# Minibinder substitutions against a bAvd-like domain-containing protein

The target is a bAvd-like domain-containing protein.

Target sequence: MAVDSESNLDKKFIQTMKLLNIYLNHFPSHEKHGLALKIRQTAYDMYDYIVEAQKRYHKKTTLTNLDIKHEQLRMQVRLAFELSYFGHPKTEKMSVQKLNAKRYLVISASIDEIGKIIGGWIKSLKQ

Starting binder sequence: MSRFAGLVAVTRAWVSELRKSGEPPSPDDRDALRIAADRLIEAIEEDPSPRYLRALRAVRSLL

Computed backbone of the complex, before any changes:
Amino acid sequence: MAVDSESNLDKKFIQTMKLLNIYLNHFPSHEKHGLALKIRQTAYDMYDYIVEAQKRYHKKTTLTNLDIKHEQLRMQVRLAFELSYFGHPKTEKMSVQKLNAKRYLVISASIDEIGKIIGGWIKSLKQ
Amino acid sequence: MSRFAGLVAVTRAWVSELRKSGEPPSPDDRDALRIAADRLIEAIEEDPSPRYLRALRAVRSLL
């Protein structure tokens, strides 16, 4: 049970990270060392906490830190959407809003799925 | 902050852009619409607000 949930979290995180990296490549170049880097670092910190939680006997603090990083990732991605960083279509300006909203809806749903797994893991520990 | 924060606003704006195009949604757009619908259903289950139901109806009108 716990092994299957941990495997599902790892698989879902990797799937999310693949898509996130594609979208981060659409950020403007001046954000390469700004918000795009921050988002990548937050995501990598999450993966470190996932690995740490698998190894620790007492997991509550690690999972709390993972949950905080997850919320930070969610809000950083929301900020990227508000700044229209998910790219430009090649043809029309009105399509900028459509493209960014669509990409945000897709990636935010993927990040939310990770949050459900984290929440379930925390709940399973019962204090 | 709710994990559904901004969901209604983003979804309704996107549906409005799709309607303005006058063309049927692409298969990729339909997949994204289904994702939005699933999230709205979850939102309704956690917090039954008329805003989520209205957004869900708007999404379903394009499916």

All structures and binding effects described here are computed, and none is measured.

## Binder helix 2 and its charged contacts

The first mutant carries R39Q. In the starting design, binder Arg39 hydrogen-bonds to target Ser108 and rests against Ala109. The substitution is predicted to be damaging. The mutant cannot be placed reliably on the target, so its contacts are unknown. Glutamine may lack the reach or the positive charge that suits this site near the target's acidic Asp112.

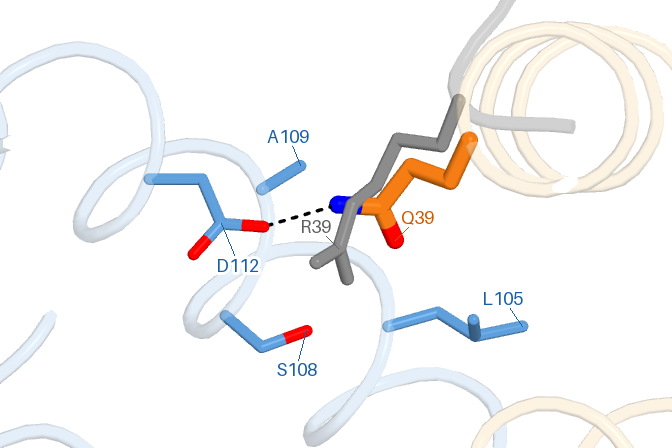
R39Q near target Leu105, Ser108, Ala109 and Asp112, with the old side chain in gray, the new one in orange and target residues in blue. In every panel, a dashed line is a polar contact in that particular model; the discussion ignores those that don't recur across predictions.

D29Q alters binder Asp29, which forms salt bridges with target Lys98 and Lys102. This is predicted to be severely damaging, and the starting design remains the running best. Again no dependable binding geometry emerges. A neutral amide cannot form salt bridges, which suggests that charge pairing with these lysines helps hold the binder in place.

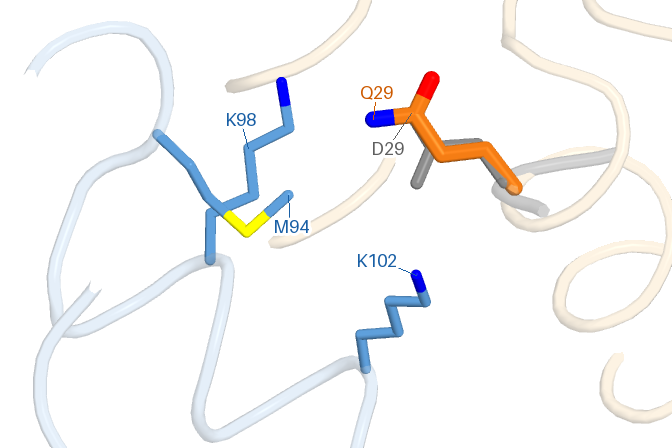
D29Q with target Met94, Lys98 and Lys102.

## Along the target helix from Lys98 to Lys116

W14V replaces Trp14 on binder helix 1, whose ring lies against target Lys98, Ala101, Lys102 and Leu105. The mutant is predicted to be highly advantageous and becomes the running best. Val14 touches just Ala101 and Lys102, while binder Ala36 now meets target Leu105 and binder Arg39 meets target Asp112. Removing the bulky indole probably lets helix 2 settle closer to the target.

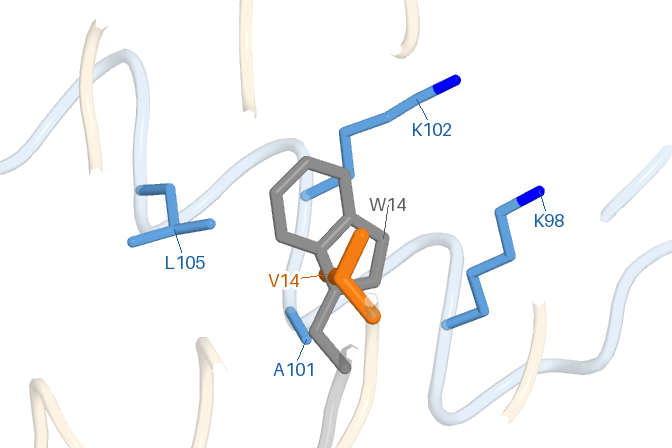
W14V with target Lys98, Ala101, Lys102 and Leu105.

On this Val14 background, R39P removes the binder arginine that contacts target Ser108, Ala109 and Asp112. The predicted effect is strongly damaging, and no trustworthy complex results. Proline gives up the long, charged side chain and also lacks the backbone NH that a helix needs, so both lost contacts and helix distortion are plausible causes.

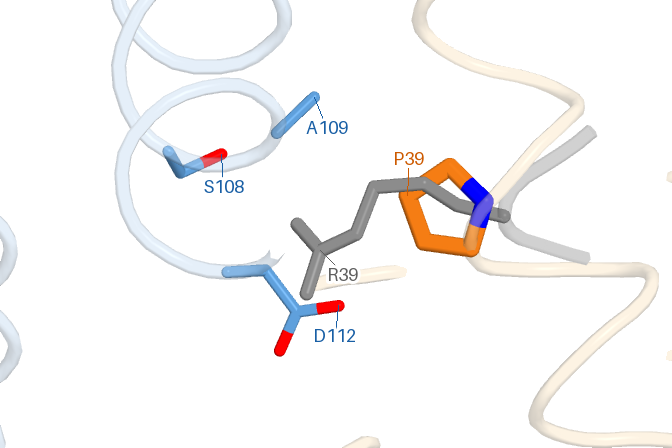
R39P laid onto the earlier design's pose, with target Ser108, Ala109 and Asp112.

The next mutant combines R39E and E42Q. Binder Arg39 has the same partners as before, and binder Glu42 forms a salt bridge with target Lys116 while lying near the like-charged Asp112. Together the substitutions are predicted to be very damaging. The binder's placement is uncertain. Glu39 could be repelled by target Asp112, and Gln42 cannot keep the salt bridge, but their effects cannot be separated here.

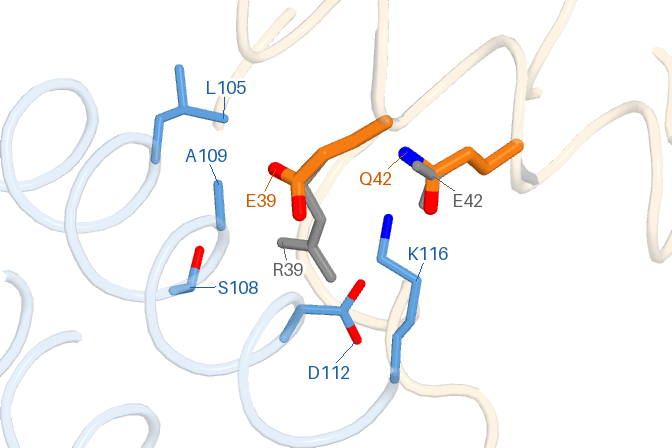
R39E and E42Q laid onto the earlier design's pose, with target Leu105, Ser108, Ala109, Asp112 and Lys116.

T11M changes Thr11 on binder helix 1, which only grazes target Leu105. It is predicted to be highly damaging. Met11 finds no lasting partner on the target, and binder Arg39 no longer leans on target Asp112. The longer side chain may disturb how the binder's helices sit together, though the contacts do little to explain so large a loss.

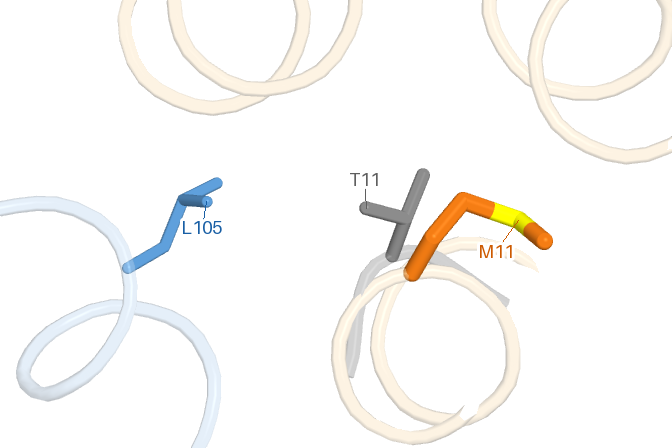
T11M beside target Leu105.

A32Y puts an aromatic ring in place of binder Ala32, a helix 2 residue touching target Lys102. The substitution is predicted to be tolerated, with no real change, and is not carried forward. Tyr32 spreads over target Lys102, Leu105 and Val106. Binder Ile35 also reaches Leu105, and binder Ala5 gains contact with target Arg78 and a backbone hydrogen bond to Tyr104. Binder Val14 loses target Ala101, however, which may offset these additions.

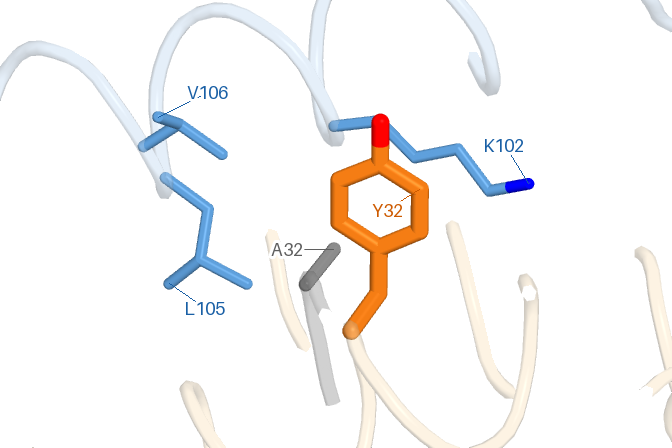
A32Y with target Lys102, Leu105 and Val106.

L18I and A32V come together, at binder residues that lie against target Lys98 and Lys102, respectively. The pair is predicted to be strongly advantageous, and both join Val14 in the running best. Ile18 only brushes Lys98, whereas Val32 keeps Lys102 and adds target Leu105. Tyrosine also reaches that leucine, so any benefit from valine may lie in doing so compactly. This mutant alone cannot show which substitution matters.

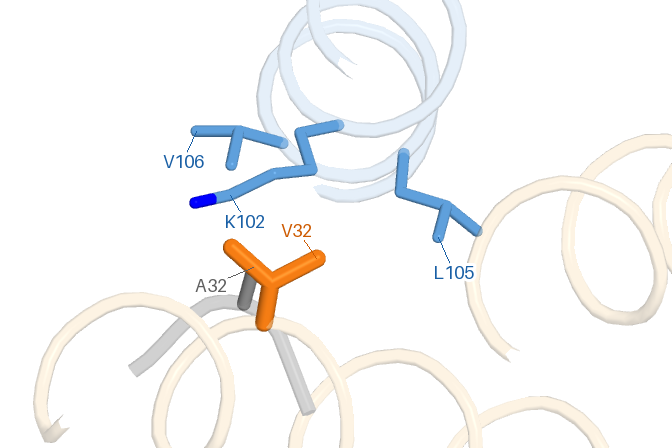
A32V with target Lys102, Leu105 and Val106.

## Binder helix 1 and the N-terminal loop

V10Y enlarges binder Val10, which sits in a hydrophobic patch formed by target Phe81, Ala101, Tyr104 and Leu105. The mutant is predicted to be severely damaging. Tyr10 keeps Phe81, Tyr104 and Leu105 and hydrogen-bonds to target Glu82, but it loses Ala101. The ring is probably too large for the site, a cost that the new hydrogen bond does not repay.

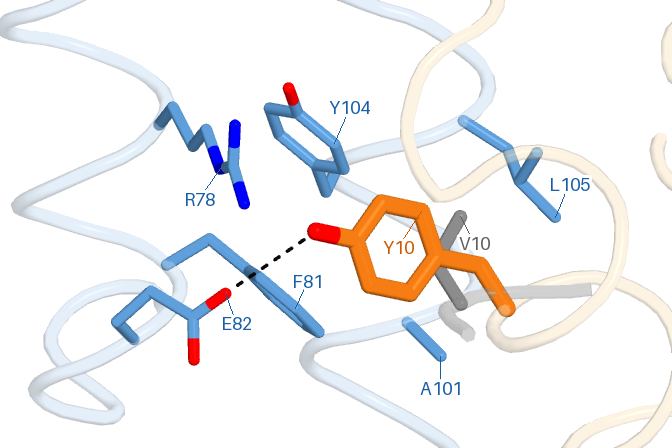
V10Y with target Arg78, Phe81, Glu82, Ala101, Tyr104 and Leu105.

L7D introduces a charge at binder Leu7, which has only marginal contact with target Leu105. Here the prediction is very damaging. Asp7 and binder Ile35 both come against Leu105, but binder Val14 loses target Ala101 and Lys102, and binder Asp29 loses its salt bridge to Lys102. A carboxylate is costly to strip of water beside a leucine, and it may push the binder out of register.

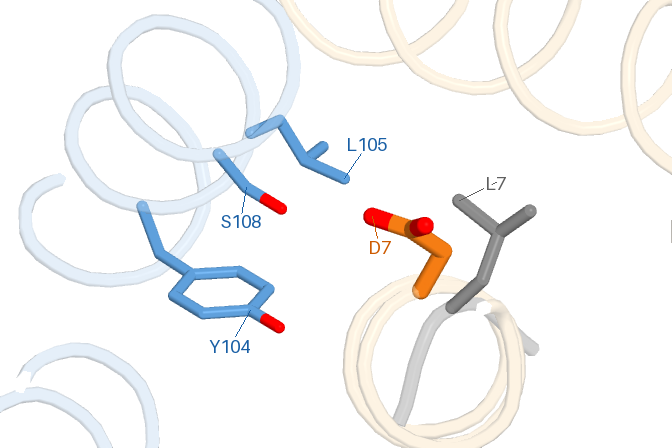
L7D with target Tyr104, Leu105 and Ser108.

V10F returns to binder Val10 and its contacts with target Phe81, Ala101, Tyr104 and Leu105. Phenylalanine is predicted to be highly damaging. Phe10 gains target Arg78 and gives up Ala101. Further away, binder Asp28 loses its salt bridge to target Lys102, and binder Ala36 parts from Leu105. Since the ring fares poorly with or without a hydroxyl, bulk is the likely problem.

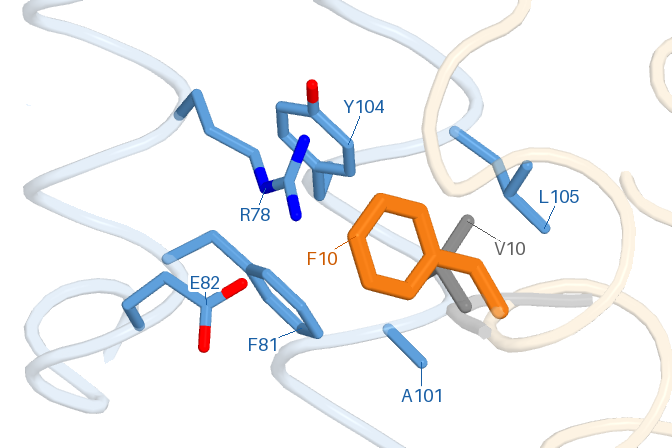
V10F with target Arg78, Phe81, Glu82, Ala101, Tyr104 and Leu105.

R3L lies in the binder's N-terminal loop, where Arg3 rests on target Asp112 and forms a salt bridge with it, close to the positive Lys116. The substitution is predicted to be strongly damaging. Leu3 instead lies against target Arg74 and makes a backbone hydrogen bond to it. Binder Glu17 gains target Gln97, but binder Val14, Val32 and Arg39 lose their packing with target Lys102, Leu105 and Asp112, respectively. The Arg3 salt bridge may therefore steady much more than the loop.

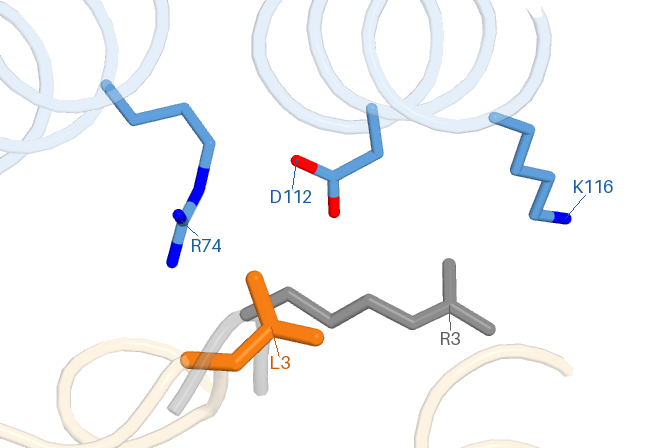
R3L with target Arg74, Asp112 and Lys116.

V10A trims binder Val10, still set among target Phe81, Ala101, Tyr104 and Leu105, to a methyl group. This mutant is predicted to be highly advantageous and takes over as the running best. Ala10 stays in touch with all of these but Tyr104. In the loop, binder Arg3 now packs against target Arg74, and binder Ala5 against target Met75 and Arg78. As at position 14, a smaller side chain seems to let other parts of the binder approach.

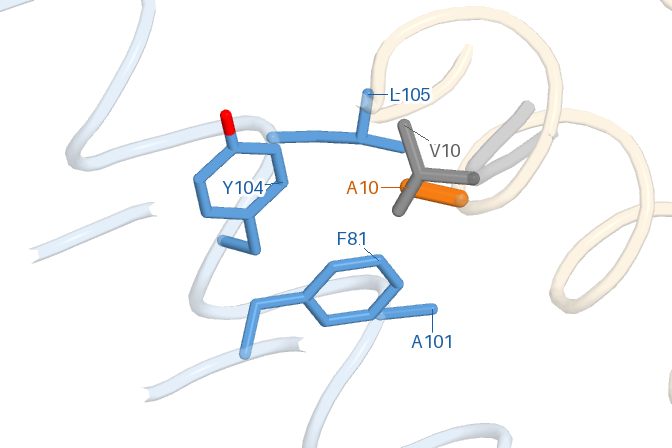
V10A with target Phe81, Ala101, Tyr104 and Leu105.

A10M is paired with E42Y on helix 2. Binder Ala10 touches target Phe81, Ala101 and Leu105, while binder Glu42 pairs with target Lys116 near the acidic Asp112 and Glu113. The combination is predicted to be severely damaging. Met10 trades Ala101 for target Tyr104, and Tyr42 lies against Lys116 without a salt bridge. Binder Ala5 loses target Met75, and binder Arg39 shifts onto target Ser108 and away from Arg74. Crowding at position 10 would fit the aromatic mutants, but Tyr42 may contribute.

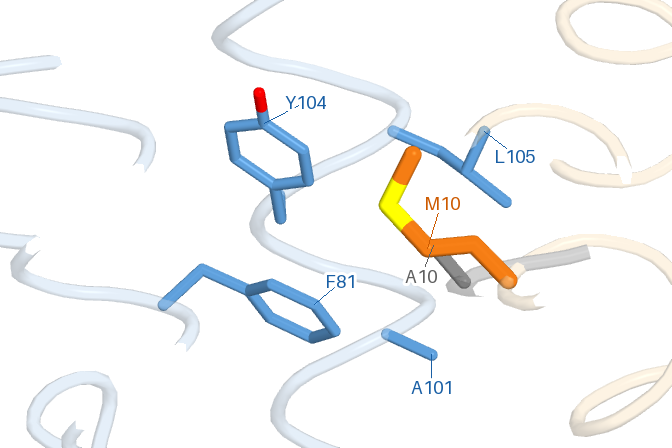
A10M with target Phe81, Ala101, Tyr104 and Leu105.

## Contacts around target Lys98, Met75 and Lys116

I18L restores the original leucine at binder position 18, where isoleucine is just within reach of target Lys98. It is predicted to be tolerated, with little difference either way, so the running best keeps Ile18. Leu18 regains fuller contact with Lys98 to no evident benefit. This suggests that A32V supplies most of the gain in the earlier pair, although the background now includes Ala10.

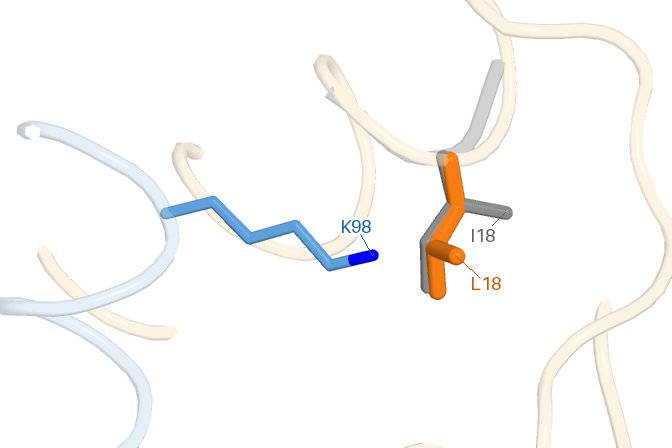
I18L beside target Lys98.

S2Y replaces binder Ser2, a loop residue in faint contact with target Glu71, Arg74 and Met75. The predicted effect is neutral, and serine stays. Tyr2 lies against Glu71 and Met75. Packing so close to the end of the chain may gain about as much as it costs to order a flexible segment.

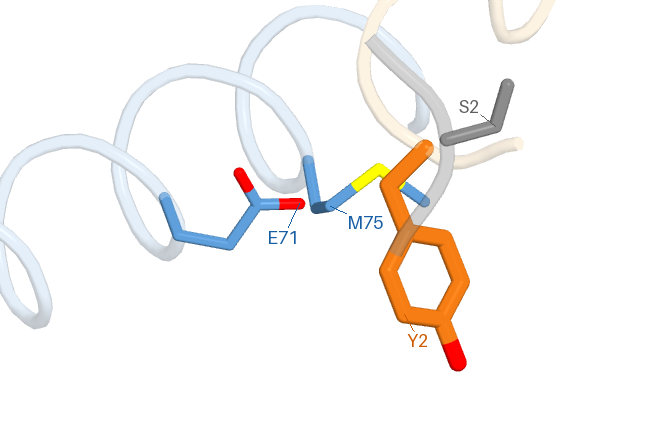
S2Y with target Glu71 and Met75.

A9E and A13I both fall on binder helix 1. Ala9 has no consistent target partner, and Ala13 skims target Gln97 and Ala101. The mutant is predicted to be tolerated, about level with the running best, and neither substitution is kept. Ile13 packs more fully against Gln97 and Ala101, while Glu9 touches target Phe81 but approaches the like-charged Glu82. Added packing and repulsion may cancel, or both may matter little.

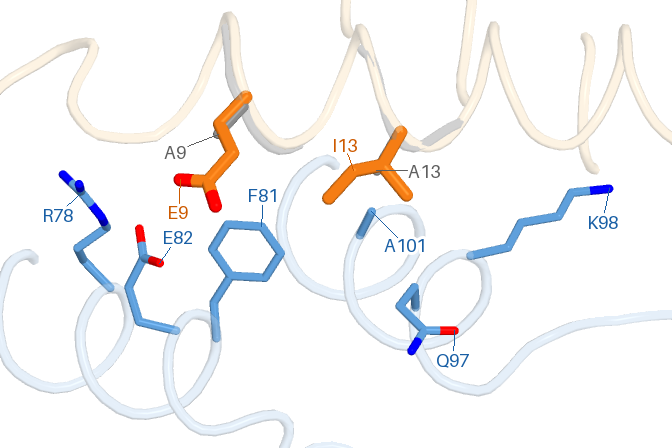
A13I and A9E with target Arg78, Phe81, Glu82, Gln97, Lys98 and Ala101.

E42H removes the charge of binder Glu42, the salt-bridge partner of target Lys116 and a neighbour of Asp112 and Glu113. Histidine is predicted to be tolerated without improving on the running best, which is unchanged. His42 hardly reaches Lys116, binder Arg39 loses its salt bridge to Asp112, and binder Arg3 comes near the like-charged target Arg74. Relief from the acidic neighbours plausibly balances the lost attraction.

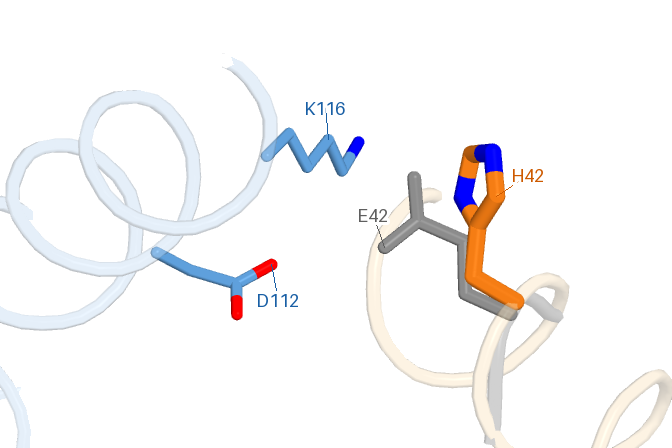
E42H with target Asp112 and Lys116.

## The patch around target Phe81 and Leu105

A10V and T11A change adjacent binder residues. Ala10 sits against target Phe81, Ala101 and Leu105, and Thr11 lightly touches Leu105. This mutant is predicted to be very damaging. Val10 adds contact with target Tyr104, and Ala11 has no stable target contact. Binder Arg3 and Ala5 lose their backbone hydrogen bonds to target Arg74 and Tyr104, respectively, and Ala5 also leaves target Met75. The earlier V10A result suggests that valine alone could account for this by displacing the loop, while the effect of T11A remains unknown.

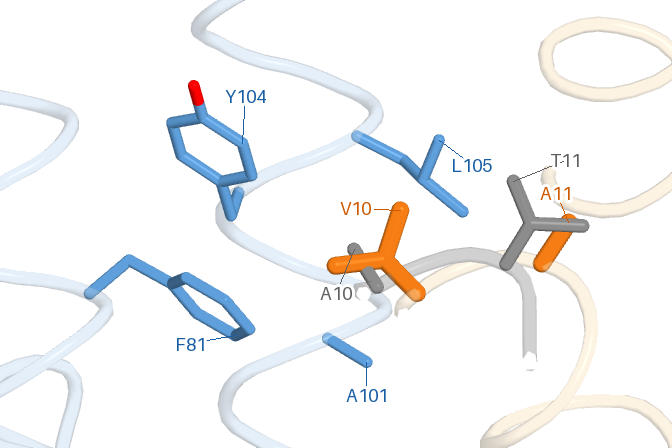
A10V and T11A with target Phe81, Ala101, Tyr104 and Leu105.

## The whole interface

The best design overall is the one produced by V10A, which also carries W14V, L18I and A32V. Relative to the start, this set is predicted to be highly advantageous, and the interface is modelled with confidence.

Final binder sequence: MSRFAGLVAATRAVVSEIRKSGEPPSPDDRDVLRIAADRLIEAIEEDPSPRYLRALRAVRSLL

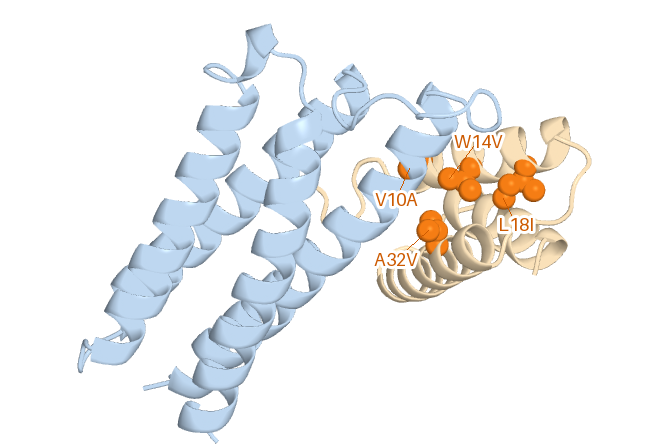
The whole final complex, with the target in pale blue, the binder in pale orange and the side chains that differ from the start as orange spheres.

The predictions favor compact, nonpolar side chains against the target surface around Phe81, Ala101 and Leu105. Alanine is the best residue tried at binder position 10, and valine does far better than tryptophan at 14. Valine appears to suit position 32, where it joins binder Ala36 against target Leu105. A small residue at 10 also seems to let binder Arg3 and Ala5 lie close to target Arg74, Met75 and Arg78.

On either side of this patch, the predictions favor complementary charge. Binder Asp29 pairs with target Lys98 and Lys102, supported by binder Asp28, which is not varied here. Toward target Asp112, arginine is preferred at binder positions 3 and 39 over every replacement tried. At 39, length and packing may matter as well as charge, since the E42H mutant loses that salt bridge at no net cost.

Binder positions 2, 18 and 42, and 9 and 13 when changed together, accept some variation, but added contacts there bring no predicted gain. The predictions argue against bulky side chains at 10 and 14, neutralizing Asp29, and replacing Arg3 or Arg39. They also disfavor aspartate at 7 and methionine at 11, even though the original residues there make little contact with the target.